# Side-chain swaps in a nanobody against CheW

Our target was the chemotaxis protein CheW from Gammaproteobacteria: MNSNAAQKIDVDLQSEQGVDQYLTFYLAGEEYGINILKVQEIRGWSEATPMPNTPESILGVINLRGTVVPIVELRSHFNLPDAPRGPTTVIIVVKAEEKNGNQRTMGMVVDAVSEVHNIAATDIQPAPQVGDAEDQPAIAGLATMEEHMIIILDVDDLMINRVLGMADEEPTI

Our starting binder was this nanobody: QLQLVESGGGLVQAGGSMRLSCAASRNIESFLVGWHRQAPGKQRELVAKIILGGISYADSVKGRFTISRDNTKNTVYLQMNSLKVEDTAVYYCAALLFSEKTLYWGQGTQVTVSS

Computed backbone of the complex, before any changes:
Amino acid sequence: MNSNAAQKIDVDLQSEQGVDQYLTFYLAGEEYGINILKVQEIRGWSEATPMPNTPESILGVINLRGTVVPIVELRSHFNLPDAPRGPTTVIIVVKAEEKNGNQRTMGMVVDAVSEVHNIAATDIQPAPQVGDAEDQPAIAGLATMEEHMIIILDVDDLMINRVLGMADEEPTI
Amino acid sequence: QLQLVESGGGLVQAGGSMRLSCAASRNIESFLVGWHRQAPGKQRELVAKIILGGISYADSVKGRFTISRDNTKNTVYLQMNSLKVEDTAVYYCAALLFSEKTLYWGQGTQVTVSS
Repeated sequence: MNSNAAQKIDVDLQSEQGVDQYLTFYLAGEEYGINILKVQEIRGWSEATPMPNTPESILGVINLRGTVVPIVELRSHFNLPDAPRGPTTVIIVVKAEEKNGNQRTMGMVVDAVSEVHNIAATDIQPAPQVGDAEDQPAIAGLATMEEHMIIILDVDDLMINRVLGMADEEPTI
Repeated sequence: QLQLVESGGGLVQAGGSMRLSCAASRNIESFLVGWHRQAPGKQRELVAKIILGGISYADSVKGRFTISRDNTKNTVYLQMNSLKVEDTAVYYCAALLFSEKTLYWGQGTQVTVSS
């Protein structure tokens, strides 16, 4: 009964052979991926508590085991068409590291979770530079799969852009 | 602190069906849960995995095996149909807790497919 083994996934194991694991999800019919090491939790959609004076892409906050976590609607942040939430809608809770070593946490609302992929760094290409780089989404690269492309997001960059728009304070419930 | 207990294994004739259960000691809805198997003398291999609504299968079992979950019972299932002798293995349940970056394993359940 107590022979169950637990293994930690750490950076050294993840970087072995140049292959990382990515959690993928859907937004408006396109597949996106984030490094699984940035994921804290995944949960089904539930209503967020609205906060006044926040950007429209911020739906509000949730209480995650005593911690107040802001919730961002990724469709709205990326200027994608609105869609009603449904049974597949999930919140992906991610943690990003600021330059000073402090960690920030937020929830991202997405249409559906897809799966976890092992993706070699050699299979990830830089995104095309179109227009001003400062206006581009937080894209780390493009992974080519057999019949489609996965848009790899830079969670640290994504969250920092949100923080700059929201100041450095997290909402309090 | 997560305990995983597999059950439902045993002897089955080729072409038969069997359902494995992985009972968890706590809610695992937000975990990445997978079934792995290890045949004698071979390395452990992933068979199927589930995370919320995301499901994937190894090519060798597509169309024959179905992974599912019942969150009210903290249980993940592997329905195995059209079993082949090559499916004979110890089947392990595994669950990844993202917040701790920790992968938990069960003790395994033997599946033996006879011709």

The site included the target's strand residues I42, R43, V90 and V113, its helical I36 and L37, and its N-terminal stretch. From the binder's CDR2, I51 and L52 flanked target I42. From CDR3, F98 lay against target I36, V39 and I42, while K101 and L103 made backbone hydrogen bonds with target I9 and Q7. Numbering runs sequentially along each chain, without an antibody scheme.

Every structure and every verdict on binding here came from computation, not measurement. Each mutant was built on the best design so far, the baseline, and compared with it.

## S30->R/K49->R/F98->W

With S30->R/K49->R/F98->W, predicted binding was weaker. The mutant, changed in all three CDRs, could not be placed reliably. Tryptophan may have crowded the hydrophobic patch under binder F98, though either arginine could also have been responsible.

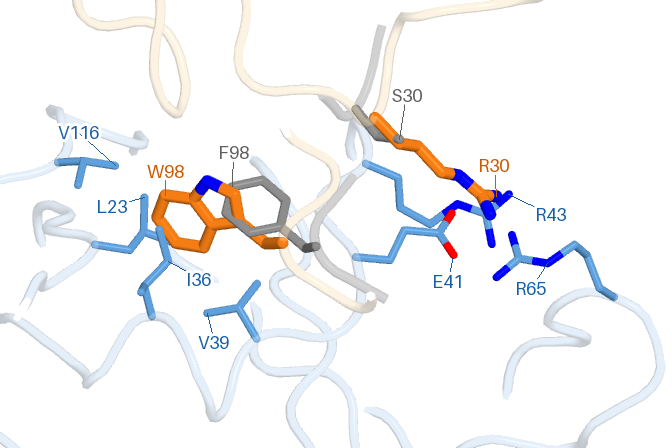
F98->W and S30->R are overlaid on the baseline pose near target I36, V39 and E41, with old side chains gray, new ones orange and target residues blue. Here and below, any dashes link polar atoms that lie close in one sampled model; the text goes by what most predictions agree on, which may be fewer bonds.

## I51->V/S99->R

I51->V/S99->R left predicted binding about the same, and the baseline stayed. The shorter valine loosened CDR2's contact with target I42 and V113. In CDR3, R99 gained a backbone hydrogen bond with target Q40 but brought its positive charge near target R65. These effects may have cancelled.

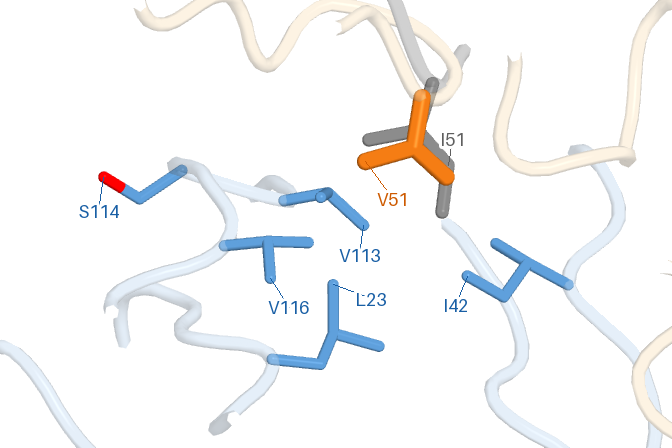
I51->V is shown with target L23, I42 and V113.

## F98->Y/E100->R

The CDR3 pair F98->Y/E100->R was computed to be unfavorable, and no dependable pose emerged. Tyrosine added a hydroxyl to a ring in nonpolar surroundings, and arginine reversed a charge near target K8. Either could have carried a cost.

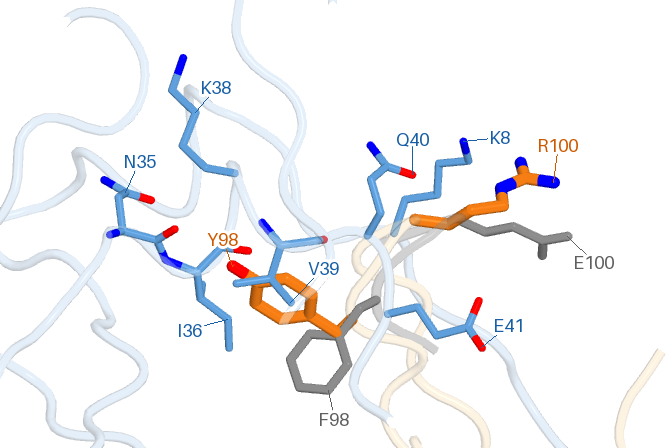
F98->Y and E100->R are overlaid on the baseline pose near target K8, I36 and V39.

## S30->L/G54->S/T102->S

S30->L/G54->S/T102->S was expected to hurt, and its placement was uncertain. Binder S30 and G54 had only grazed the target, while T102 had rested on target A6. Those modest contacts offered no clear explanation.

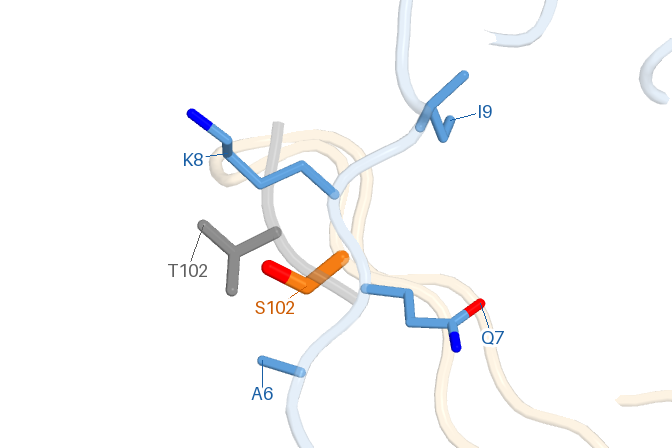
T102->S is shown beside target A6, Q7, K8 and I9.

## L52->W/G53->L/L103->T

With L52->W/G53->L/L103->T, predicted binding was far stronger, and this mutant became the baseline. In CDR2, W52 kept leucine's contacts with target I42, R43 and V90 and added G44, whose lack of a side chain may have left room for a broad ring. Binder L53 reached target T88, where glycine had made no lasting contact.

In CDR3, T103 traded the backbone bond with target Q7 for contacts along I9, D10 and V11, including a hydrogen bond to V11's backbone. The pose shifted: binder H36 and A94 met target V11, and binder L96 met target L13, while binder K101 lost its bond to target I9. More hydrophobic burial plausibly helped, but no single swap could take the credit.

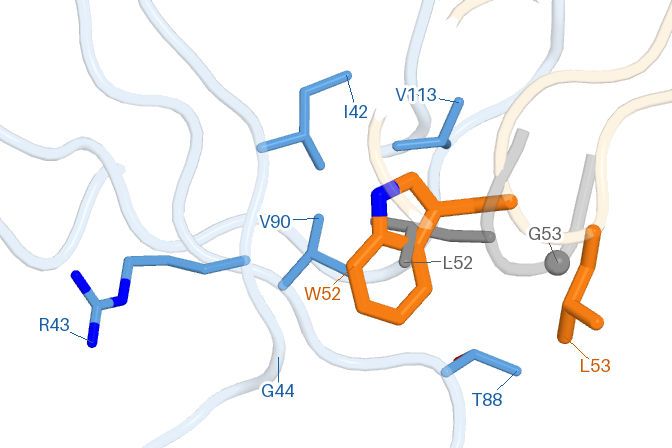
L52->W and G53->L are shown with target I42, R43, G44, T88 and V90.

## S30->R/L96->N

The modelled interface deteriorated sharply with S30->R/L96->N, leaving no trustworthy pose. CDR3's L96 had leaned on target L13, a greasy partner probably ill suited to asparagine. Arginine in CDR1 may also have been too large beside target I42.

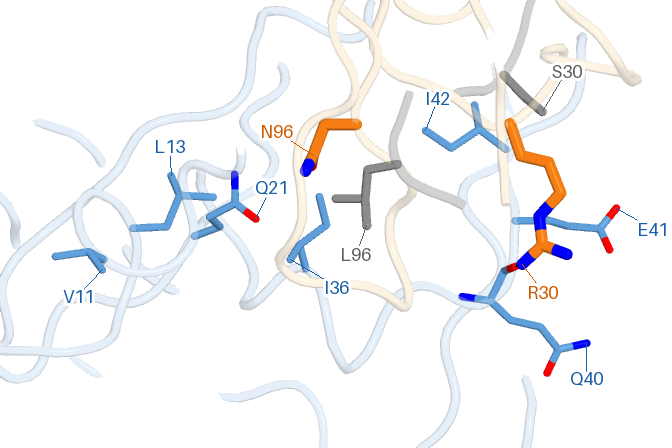
S30->R and L96->N are shown with target V11, L13 and I42.

## F98->L/T103->Y

The F98->L/T103->Y mutant was expected to be a weaker binder. Its L98 touched target I36 in place of V39, Q40 and I42. Its Y103 merely brushed target Q7 through I9, without threonine's hydrogen bond to target V11. As the pose moved, binder H36 and A94 also left that valine, suggesting a looser hold on the N-terminal stretch.

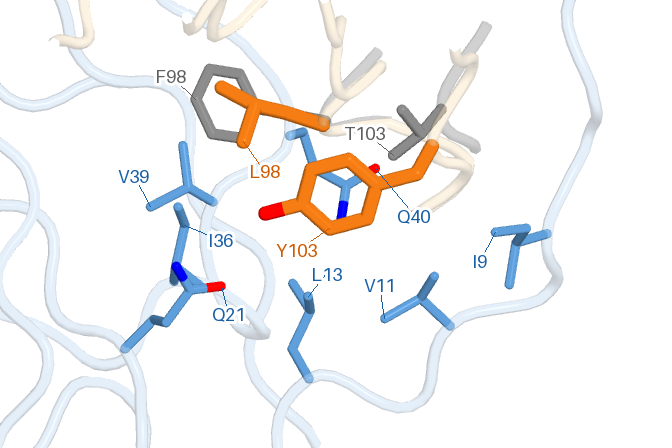
T103->Y and F98->L are shown with target I9, V11, I36 and V39.

## F98->Y/T103->P

F98->Y/T103->P was computed to be highly unfavorable, with no convincing placement. Proline has neither a hydroxyl nor a backbone NH, so it may have disrupted CDR3's bond to target V11. The tyrosine's share could not be separated out.

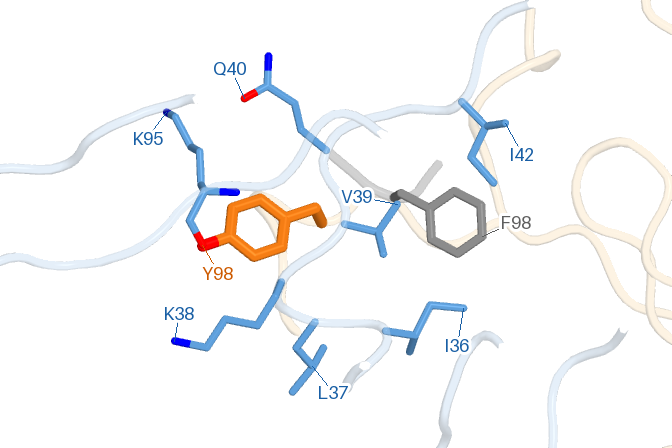
F98->Y is shown with target I36, V39, Q40 and I42.

## F98->N/S99->T

Predicted binding was much weaker for F98->N/S99->T, whose pose was unresolved. A small amide probably could not replace the ring against target V39, Q40 and I42. Branching at binder position 99 might also have disturbed its backbone bond with target Q40.

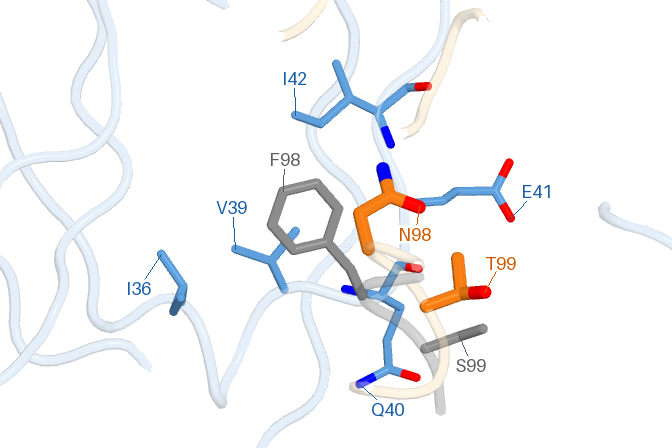
F98->N and S99->T are overlaid on the baseline pose near target V39, Q40 and I42.

## G54->S/F98->R

G54->S/F98->R was expected to hurt considerably, and the new contacts could not be read reliably. Binder G54 had only skimmed target V113 and S114. The likelier problem was a charge replacing the phenyl ring beside target V39 and I42.

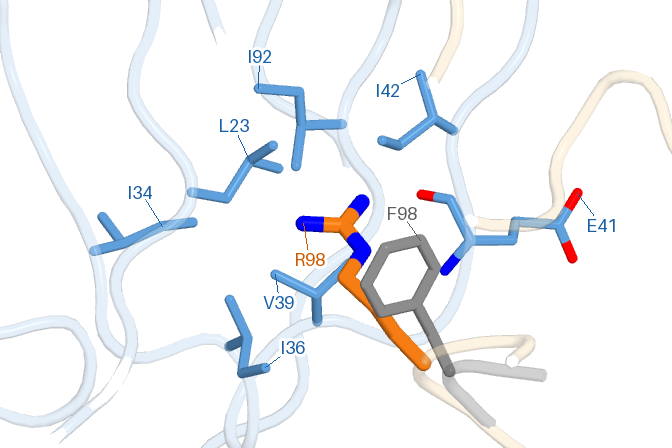
F98->R is overlaid on the baseline pose among target I36, V39 and I42.

## L32->R/W52->D/F98->N

Under L32->R/W52->D/F98->N, the modelled interface deteriorated severely, and no clear pose remained. Each CDR lost a hydrophobic side chain, including CDR1's L32, which had met target D12 and V116. Charged and polar replacements are costly to bury, which likely mattered on this surface.

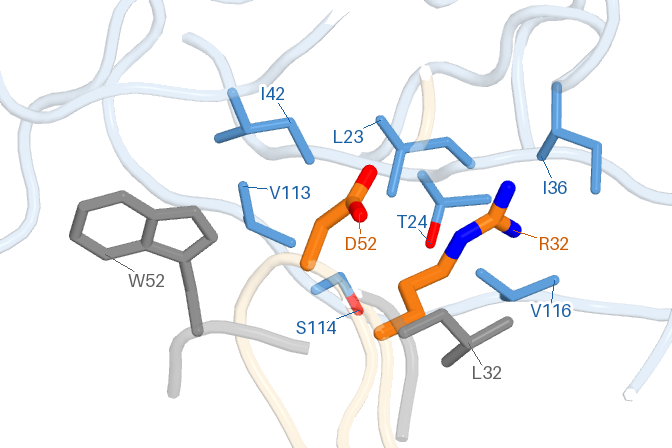
W52->D and L32->R are overlaid on the baseline pose near target I42, V113 and V116.

## I55->T/L97->S

The modelled interface improved with I55->T/L97->S, and both swaps joined the baseline. CDR2's position 55 only grazed target S114 before and after, and CDR3's position 97 had no lasting contact in either form.

Elsewhere, binder S30 gained a hydrogen bond to the backbone of target I42, and binder H36 met target L13. Yet binder F98 left target I42, and binder T103 lost its hold on target V11. The swapped residues' contacts did not explain the gain; an indirect effect on loop shape was possible.

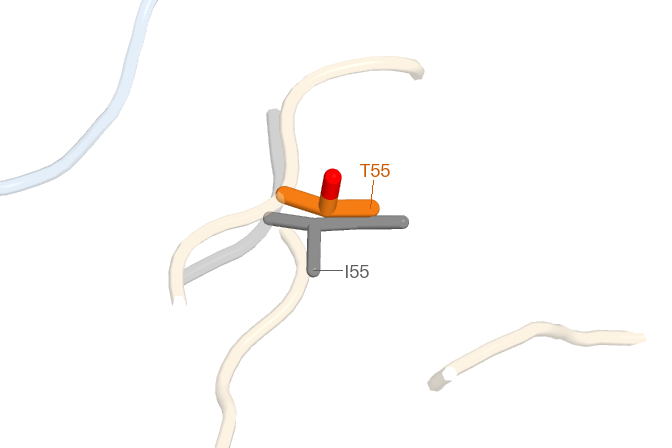
I55->T is shown with no target residue near enough to draw.

## W52->I/L96->I/T103->L

The W52->I/L96->I/T103->L mutant was expected to be a far weaker binder. Its I52 kept target I42, R43 and V90 but missed G44 and V113, which tryptophan had covered. Its I96 lost target V11 and D12, and the pose shifted. Hydrophobicity alone was apparently not enough without the size and shape to match.

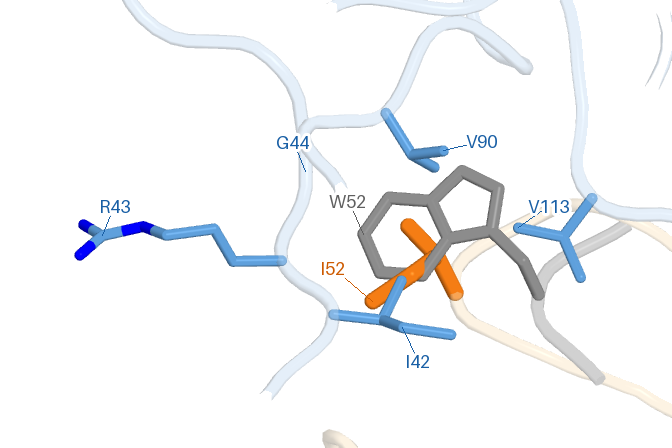
W52->I is shown with target I42, R43, G44, V90 and V113.

## S30->G/L32->N/G54->K

For S30->G/L32->N/G54->K, predicted binding was weaker. In CDR1, glycine lost the hydrogen bond to target I42, while asparagine lost target L13 and only brushed V116. In the shifted pose, binder K54 met target S114, and binder W52 and L53 reached target P87, but these gains seemingly did not cover the losses.

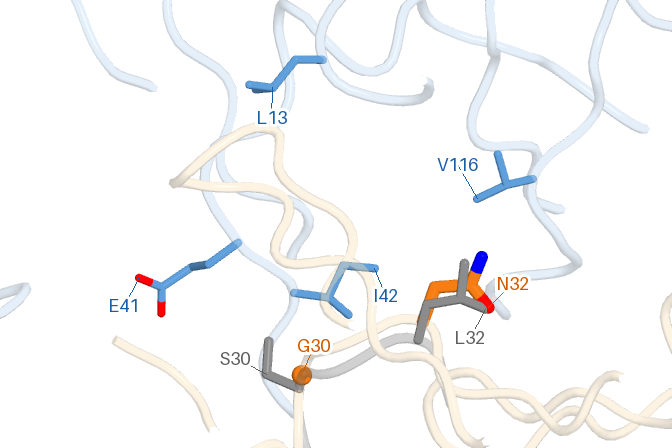
L32->N and S30->G are shown with target L13, E41, I42 and V116.

## S30->T/I51->S

S30->T/I51->S was computed to be strongly unfavorable, and the binder found no credible position. Its I51 had nestled against target I42, V113 and E115, a space serine was probably too small and polar to fill. Threonine kept a hydroxyl in CDR1, though its extra methyl may have interfered.

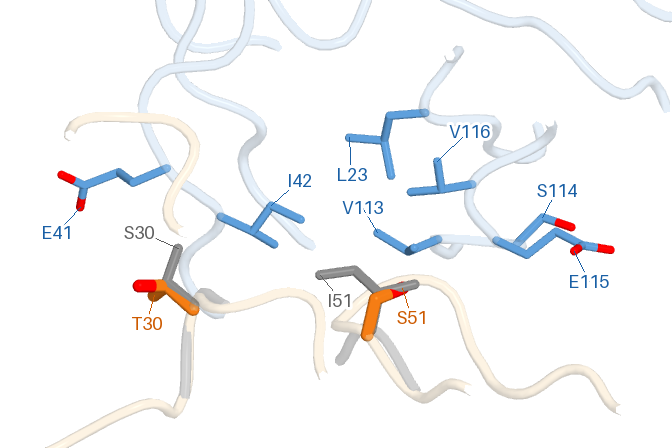
I51->S and S30->T are overlaid on the baseline pose near target I42, V113 and E115.

## K49->H/F98->Y

Predicted binding was far weaker with K49->H/F98->Y. Local contacts did not explain it: CDR2's H49 kept the bond to target V116's backbone, and CDR3's Y98 kept target I36 and V39 while adding Q40. The cost may have come from a shift in pose, which separated binder S30 and W52 from target I42, and binder H36 from target L13.

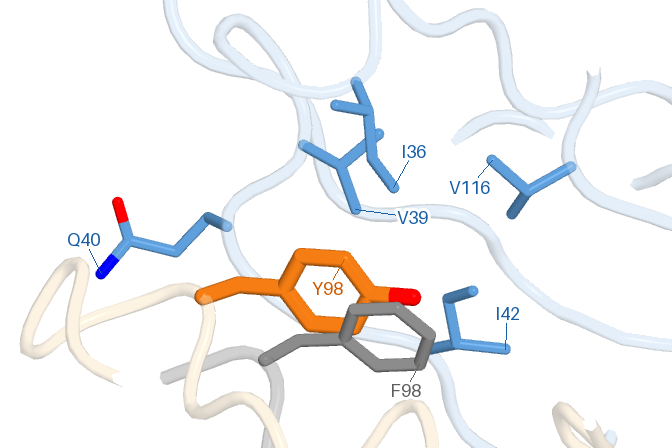
F98->Y is shown with target I36, V39, Q40 and I42.

## The resulting design and what CheW asked of it

The best design carried L52->W/G53->L/I55->T/L97->S/L103->T: QLQLVESGGGLVQAGGSMRLSCAASRNIESFLVGWHRQAPGKQRELVAKIIWLGTSYADSVKGRFTISRDNTKNTVYLQMNSLKVEDTAVYYCAALSFSEKTTYWGQGTQVTVSS

Its interface was modelled with confidence, and its predicted binding was far stronger than at the start.

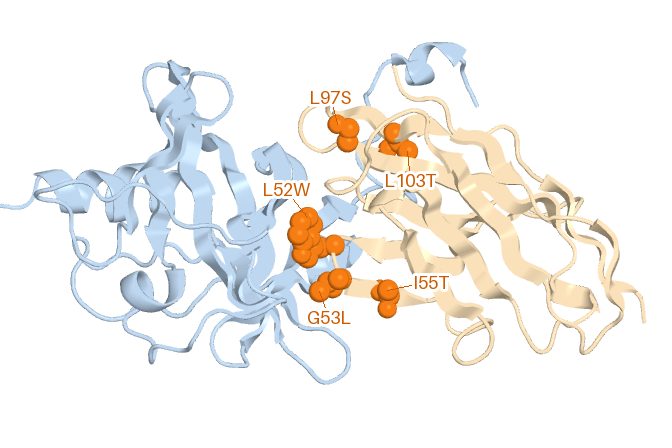
The whole complex is shown with the target pale blue, the binder pale orange and the side chains that differ from the start as orange spheres.

The predictions favored a hydrophobic CDR2 over the target's strands: binder I51 against target I42 and V113, a broad W52 spanning target I42 to G44 and V90, and binder L53 beside target T88. They also favored leucines at binder positions 32 and 96, which joined framework H36 in holding target V11 to L13. At binder position 98 they favored phenylalanine against target I36 and V39; every mutant that replaced it fared worse, though each carried other swaps.

Around these contacts, binder S30, K49, S99 and K101 hydrogen-bonded to the target's backbone at I42, V116, Q40 and L37, respectively. Small polar residues suited binder positions 55, 97 and 103, at the margins. With the caution that no swap was tested alone, the predictions argued against putting charged or small polar residues at the hydrophobic positions, shrinking W52, or replacing S30 or F98.